A binder that lies along a protein surface has to solve two chemical problems at once: it must cover nonpolar side chains without leaving gaps, and it must give nearby charges either a partner or room for water. The site considered here, on a YgjP-like metallopeptidase domain-containing protein from Nautiliaceae, posed both, with aliphatic, aromatic and charged residues spread over helices, a loop and a strand. Every structure and outcome described below was computed, and none rests on a binding measurement.

The target sequence was: MDKIFFNGIEIKYKIIKKPIKHIYLRIYDSHVEVSANRFVSNDYIKKFILKHIDHIIERQKSVNYYYLFGKKYIKNGIDEKDIYKNKLPEVILPILYKYSNKMNLHPSKISFRFNKTRWGSCSYKNSISFNYYLAKLPVELIEYVVVHELAHIKHKNHGKDFWALVEEYLPDVRERRKNLRKFEKVI

The starting design, a 63-residue minibinder with two helices, was: MSRRRREDEEDEREFRRLFRVLFKEFEKELKKSKNPSERRKAFAEYMSMKRFLSKMRKNWRKR

Co-folded model of the target and the binder:
């Protein structure tokens, strides 16, 4: 499979020679296919790809991948929201049960929703909401969000006592916070 | 309010789904079990998590 570089971005492509009148561009998650007749030069095909480069990049960004528990998967027409609704509870409910008991901090209510700005929240009545997009994250970051929201049952702000409580149960909390910032754009 | 009633129905549907998830996880643990002691432990954990989730459902209705 051949490659073109444009502004530090690599575009992988495959040329398919067919008895057709037009050049046909098909955009996949990791490459493009260009169908053209045998009289169309490879140089012309490269120029054709470059002419449409912004479109290719935009389509590949918006269509092709979803993350599940830190791993990247091909979307291929699947509605990733359905995956997250089904998979997150399987992972997060055992984690929540474990830490709720270990910390002896019990939510009054739990709920799940899609949210574009927060991974989770805890109300002053100790109602905890988890973002379904948590299913994108590596499990250790999901675990951190659970402990974070449980800790809000005892400490309503992010003061010294709050972080001491979180660190008691997750000694590597500083590393988990750092890694979670890398995923803020993925929400 | 029609919006609030719709939200209560969504919450109830969500709880039913979460109970199904717990049961499926229990079935997976039973398939891994090699002896009656492990099966009893898996069932006890399932019942404890089921009670935990039931408390959450009951508490939201108090609003």

This design could not be placed on the target with confidence. Each candidate was made from the best design so far and compared with it.

The first candidate combined R17M and L22Y, which according to the structural model decreased binding to the target. Both changes lay in the binder's first helix, where one removed a positive charge and the other replaced an aliphatic side chain with a larger phenolic ring. Neither version had a reliable pose, so contacts could not explain the result, and the pair was dropped.

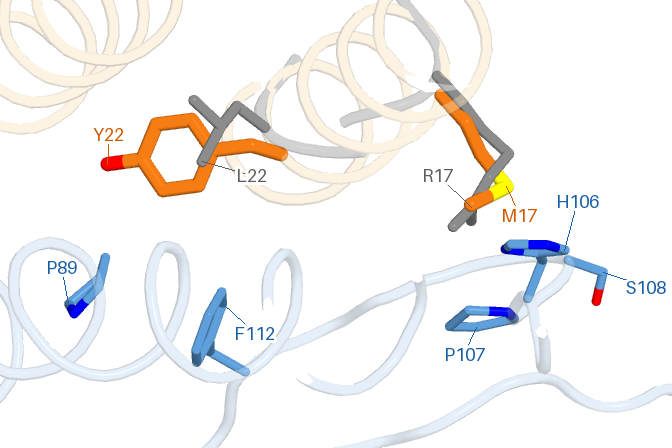
R17M and L22Y near target Pro89, His106, Pro107 and Phe112, with the old binder laid onto the new pose, old side chains in gray, new ones in orange and target residues in blue. Only one of the repeated predictions is pictured each time, with dashes for its possible hydrogen bonds; a bond that most other predictions lack is treated as absent in the text.

The prediction for L18W was a setback. It put a broad, rigid indole in place of a leucine in the first helix. Extra nonpolar surface pays only where there is room for it, but with the placement uncertain before and after, crowding remained a guess. Leucine stayed.

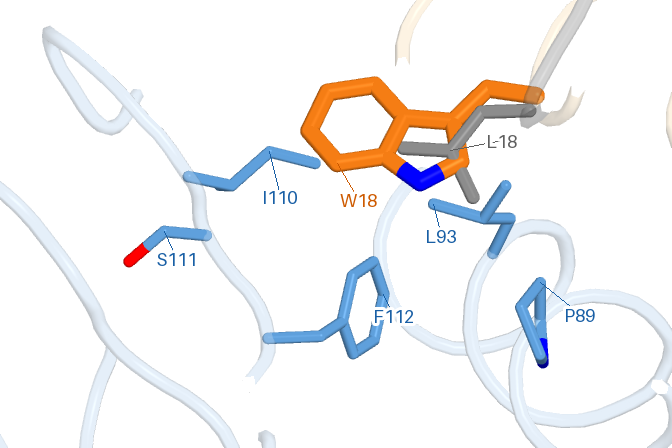
L18W with target Pro89, Leu93, Ile110 and Phe112.

For L22R, the predicted binding verdict was unfavorable. The pose was again unresolved. Both tyrosine and arginine had now been tried at binder position 22, which hinted that a compact, nonpolar residue suited it better, although the tyrosine had not been tested alone.

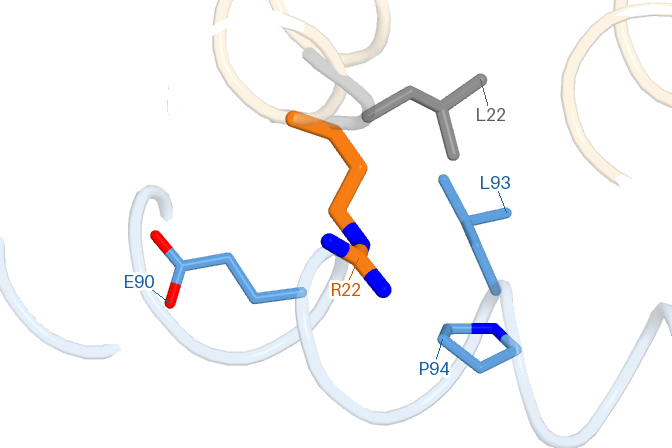
L22R with target Glu90, Leu93 and Pro94.

The V21L change was predicted to hurt binding. It kept this first-helix position nonpolar while adding a carbon and moving the branch away from the backbone. No dependable contacts were available to account for the loss, and the starting design remained the best so far.

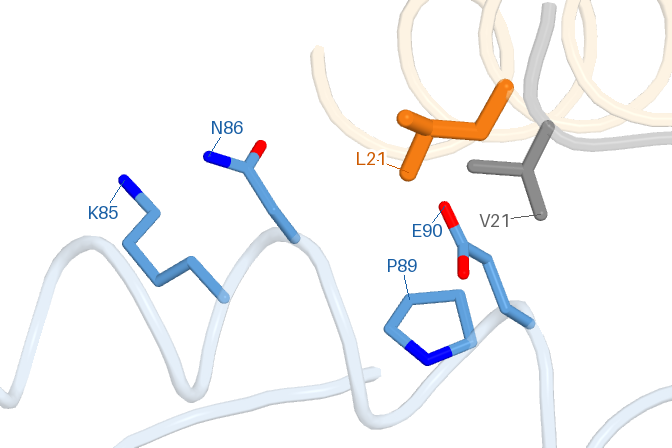
V21L with target Lys85, Asn86, Pro89 and Glu90.

Following K28R, modelled binding to the target was enhanced. A confident pose emerged, in which Arg28 of the binder's first helix formed a salt bridge with Glu90 on a target helix. Lysine carries the same charge, so the advantage probably came from arginine's longer reach and its flat guanidinium group, which pairs well with a carboxylate. The change was carried forward.

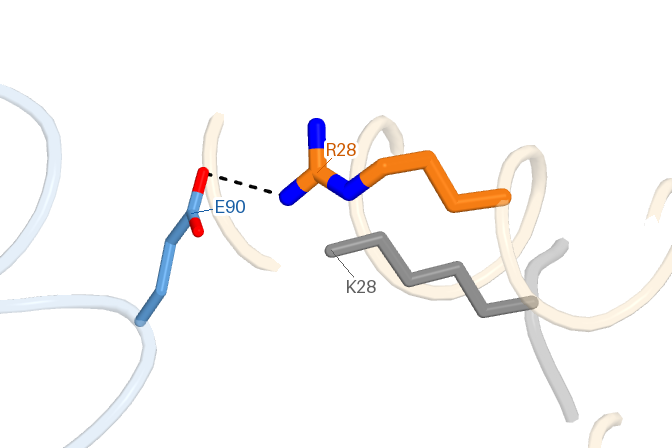
K28R with target Glu90.

Making M49I and L53R together in the binder's second helix sent predicted binding far below that of the best design so far. Binder Met49 had rested against target Leu93, Pro94 and Tyr97, whereas binder Leu53 had made no consistent contact. The candidate lost its defined pose. A shorter, branched isoleucine may have fitted that patch poorly, or the added charge may have been disruptive; the two effects could not be separated, and neither change was kept.

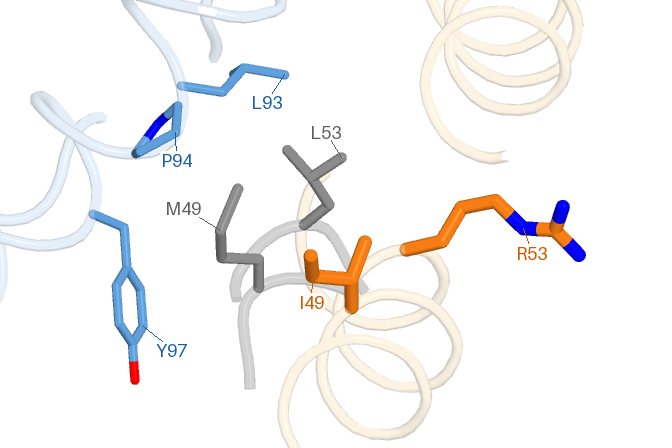
M49I and L53R laid onto the earlier design's pose, with target Leu93, Pro94 and Tyr97.

According to the structural model, N59R greatly increased binding. Asn59, near the end of the binder's second helix, had no lasting contact with the target. Arginine reached a target loop, lying against His106 and hydrogen bonding to the backbone of Pro107. Contacts also appeared elsewhere: binder Phe15 met target Lys109, binder Val21 met target Leu93, and binder Met56 met target Pro107. The longer side chain seemed to have helped seat both helices, and this candidate became the best design so far.

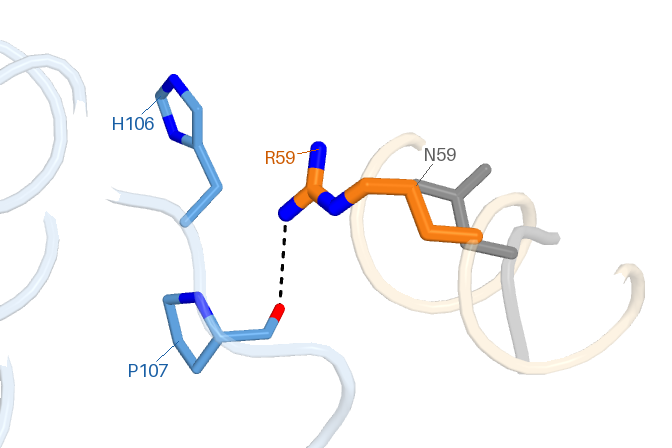
N59R with target His106 and Pro107.

D11A amounted to a large predicted setback. Asp11, in the binder's first helix, had lain against Lys109 of the target loop and formed a salt bridge with it. Alanine could offer neither the charge nor the reach, and the pose became uncertain. Because this was a single change, it suggested that the charge pair was an important anchor. Aspartate was retained.

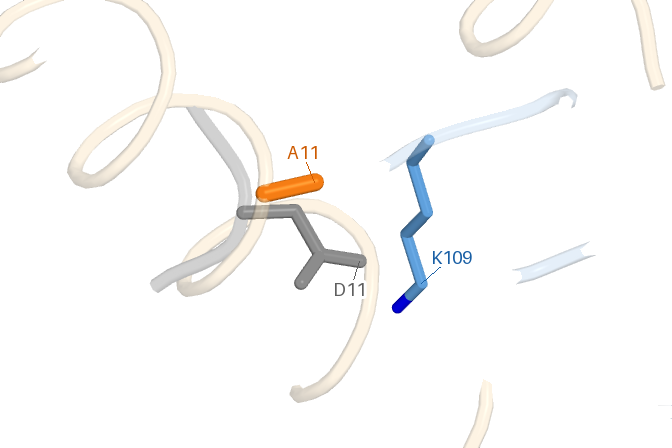
D11A laid onto the earlier design's pose, with target Lys109.

Looking at R17F with F52W, the computed verdict was about neutral. Binder Arg17 had hydrogen bonded to target Tyr132 and the backbone of target Lys85; phenylalanine gave up those bonds and settled against target Pro89 and Phe112. In the second helix, binder Phe52 had covered target Leu96, Tyr97 and Ser100, and tryptophan extended that coverage to Leu93. Binder Met56 also gained target Ser108, while binder Arg59 lost its hold on the loop. Gains and losses may have cancelled, and the pair was not adopted.

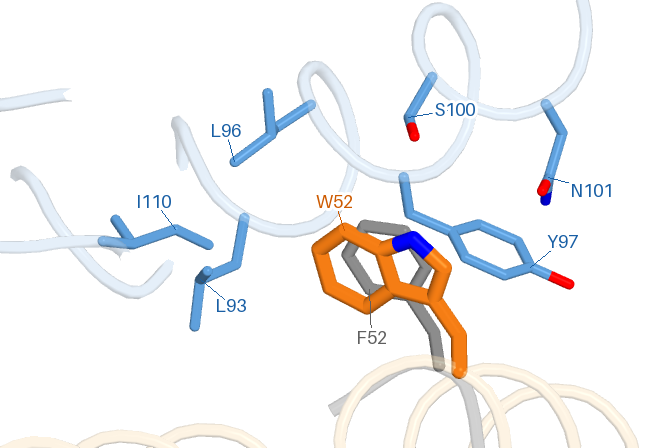
F52W with target Leu93, Leu96, Tyr97 and Ser100.

The M49R change hurt binding in the model. Like the methionine before it, binder Arg49 touched target Pro94 and Tyr97, but it no longer met Leu93. Arginine's hydrocarbon stem could apparently do part of methionine's job, while its charged tip was a poor match for a largely nonpolar patch. Methionine stayed.

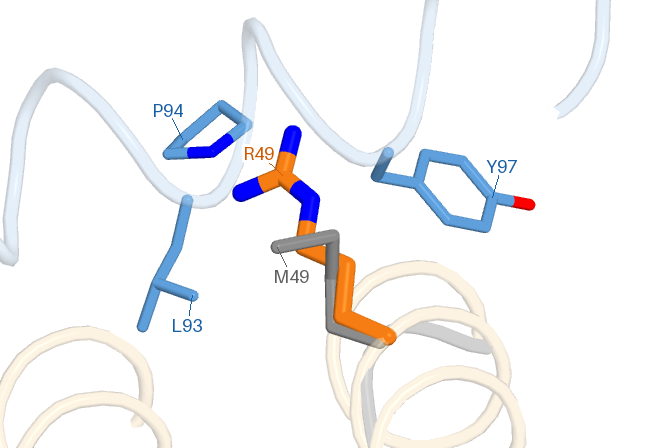
M49R with target Leu93, Pro94 and Tyr97.

Following W60E, predicted binding was sharply reduced. Trp60, at the end of the binder's second helix, had leaned on target Lys109. Glutamate might have been expected to pair with that lysine, yet it found no stable partner. The interface also shifted, with binder Phe15, Leu18 and Val21 losing target Lys109, Ile110 and Leu93, respectively. Binder Glu14 gained a salt bridge to target Lys85 and a hydrogen bond to target Tyr132, but binder Arg17 came close to the like charge of Lys85. The new polar contacts apparently could not replace the lost packing, and the change was rejected.

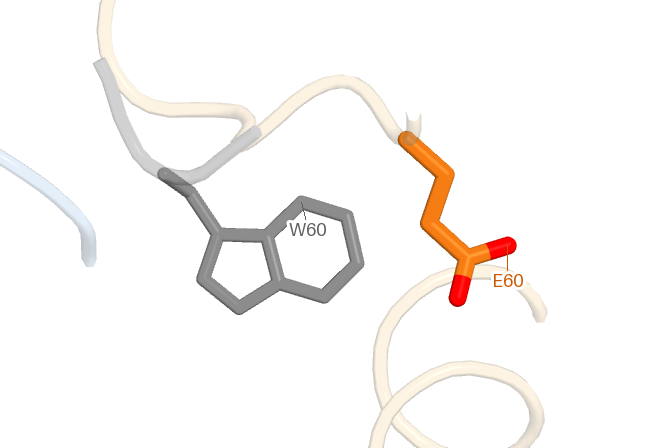
W60E with the old binder laid onto the new pose and no target residue close enough to be drawn.

With L18A and E25D on the binder, expected binding fell far below that of the best design so far. Binder Leu18 had bridged Leu93 on the target helix and Ile110 on the strand, a span too wide for a methyl group. Binder Glu25 had sat near the like charge of target Glu90, and aspartate preserved that charge. No reliable pose survived. Lost packing was a plausible cause, though neither change was isolated, and both were discarded.

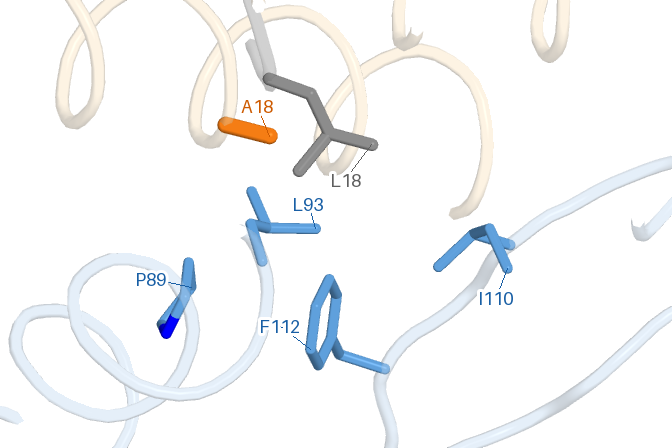
L18A with target Pro89, Leu93, Ile110 and Phe112.

According to the structural model, L53Y with R59H greatly decreased binding. Binder Leu53 had only grazed target Leu93, while binder Arg59 had engaged target His106 and the Pro107 backbone. The candidate could not be positioned with confidence. Histidine, like the original asparagine, may have been too short for the loop, but the bulky tyrosine could also have contributed. Neither was carried forward.

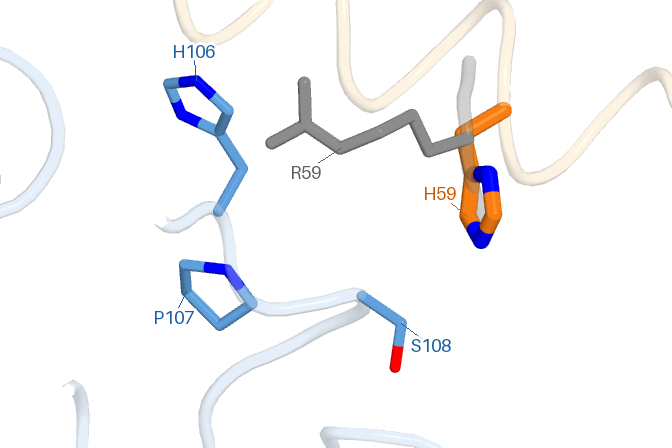
R59H laid onto the earlier design's pose, with target His106, Pro107 and Ser108.

The computed result for M49Q was a major setback. Glutamine is close to methionine in size, but it brought a polar amide to the binder position facing target Leu93, Pro94 and Tyr97, and the pose dissolved into uncertainty. Taken with the arginine and isoleucine candidates, this suggested a need for a long, flexible, nonpolar chain, which methionine supplied best.

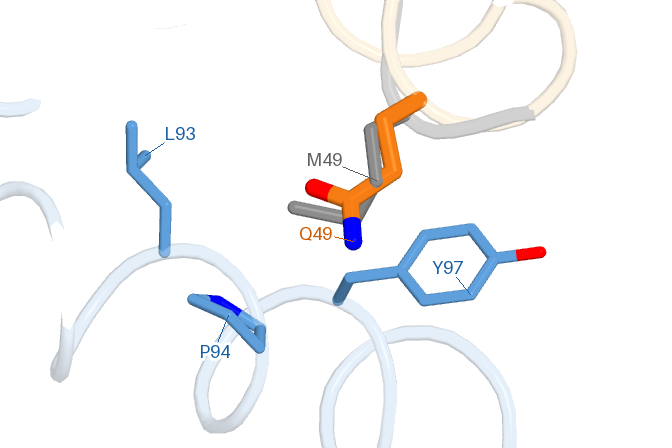
M49Q laid onto the earlier design's pose, with target Leu93, Pro94 and Tyr97.

For E25R with F52W, the predicted binding verdict was favorable. Where binder Glu25 had placed a negative charge near target Glu90, arginine packed against Glu90 and Pro94, presumably relieving the repulsion. Binder Trp52 kept target Leu96 and Tyr97 and exchanged Ser100 for Leu93. Elsewhere, binder Met56 gained target Ser108, binder Met49 lost target Leu93, and binder Arg59 lost its backbone hydrogen bond. F52W had also appeared in a neutral pair, but neither change had been tested alone, so the credit belonged to the combination. Both were kept.

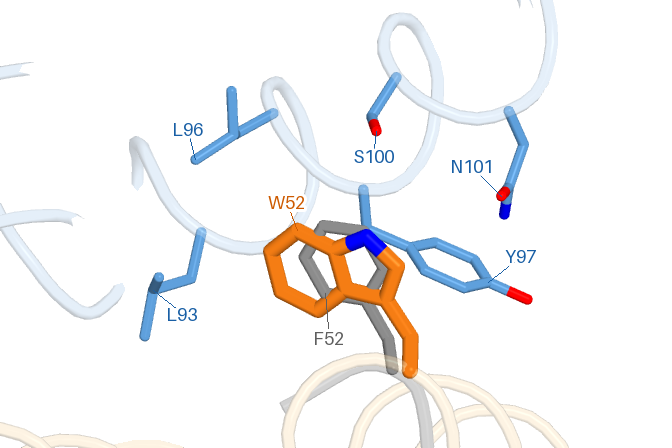
F52W with target Leu93, Leu96, Tyr97 and Ser100.

That candidate was the best overall. Carrying E25R, K28R, F52W and N59R, it had a confidently modelled interface and was predicted to bind far better than the starting design.

Its sequence was: MSRRRREDEEDEREFRRLFRVLFKRFERELKKSKNPSERRKAFAEYMSMKRWLSKMRKRWRKR

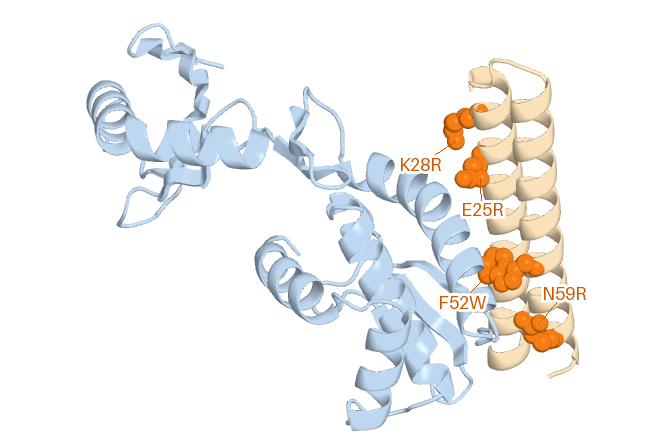
The final complex, with the target in pale blue, the binder in pale orange and the side chains changed from the start as orange spheres.

The predictions favored a nonpolar center with well-matched charges around it. Binder Leu18, Val21 and Leu22 gathered around target Leu93, with Leu18 also reaching Ile110 and Phe112; larger replacements at these positions had fared worse, though only in designs with uncertain poses. On the second helix, a flexible methionine at position 49 and a large aromatic at 52 covered the target helix from Leu93 to Tyr97.

Near target Glu90, the predictions favored arginine at binder position 28 and, alongside Trp52, at 25. The target loop was best served by a long arginine at 59 against His106, with Met56 lying along the loop, an aspartate at 11 paired with Lys109, and the rings of Phe15 and Trp60 against that same lysine. The choices to avoid were a polar or charged side chain at 49, removal of the acid at 11, an acid in place of the ring at 60 and, less certainly, an alanine at 18 or a negative charge facing target Glu90.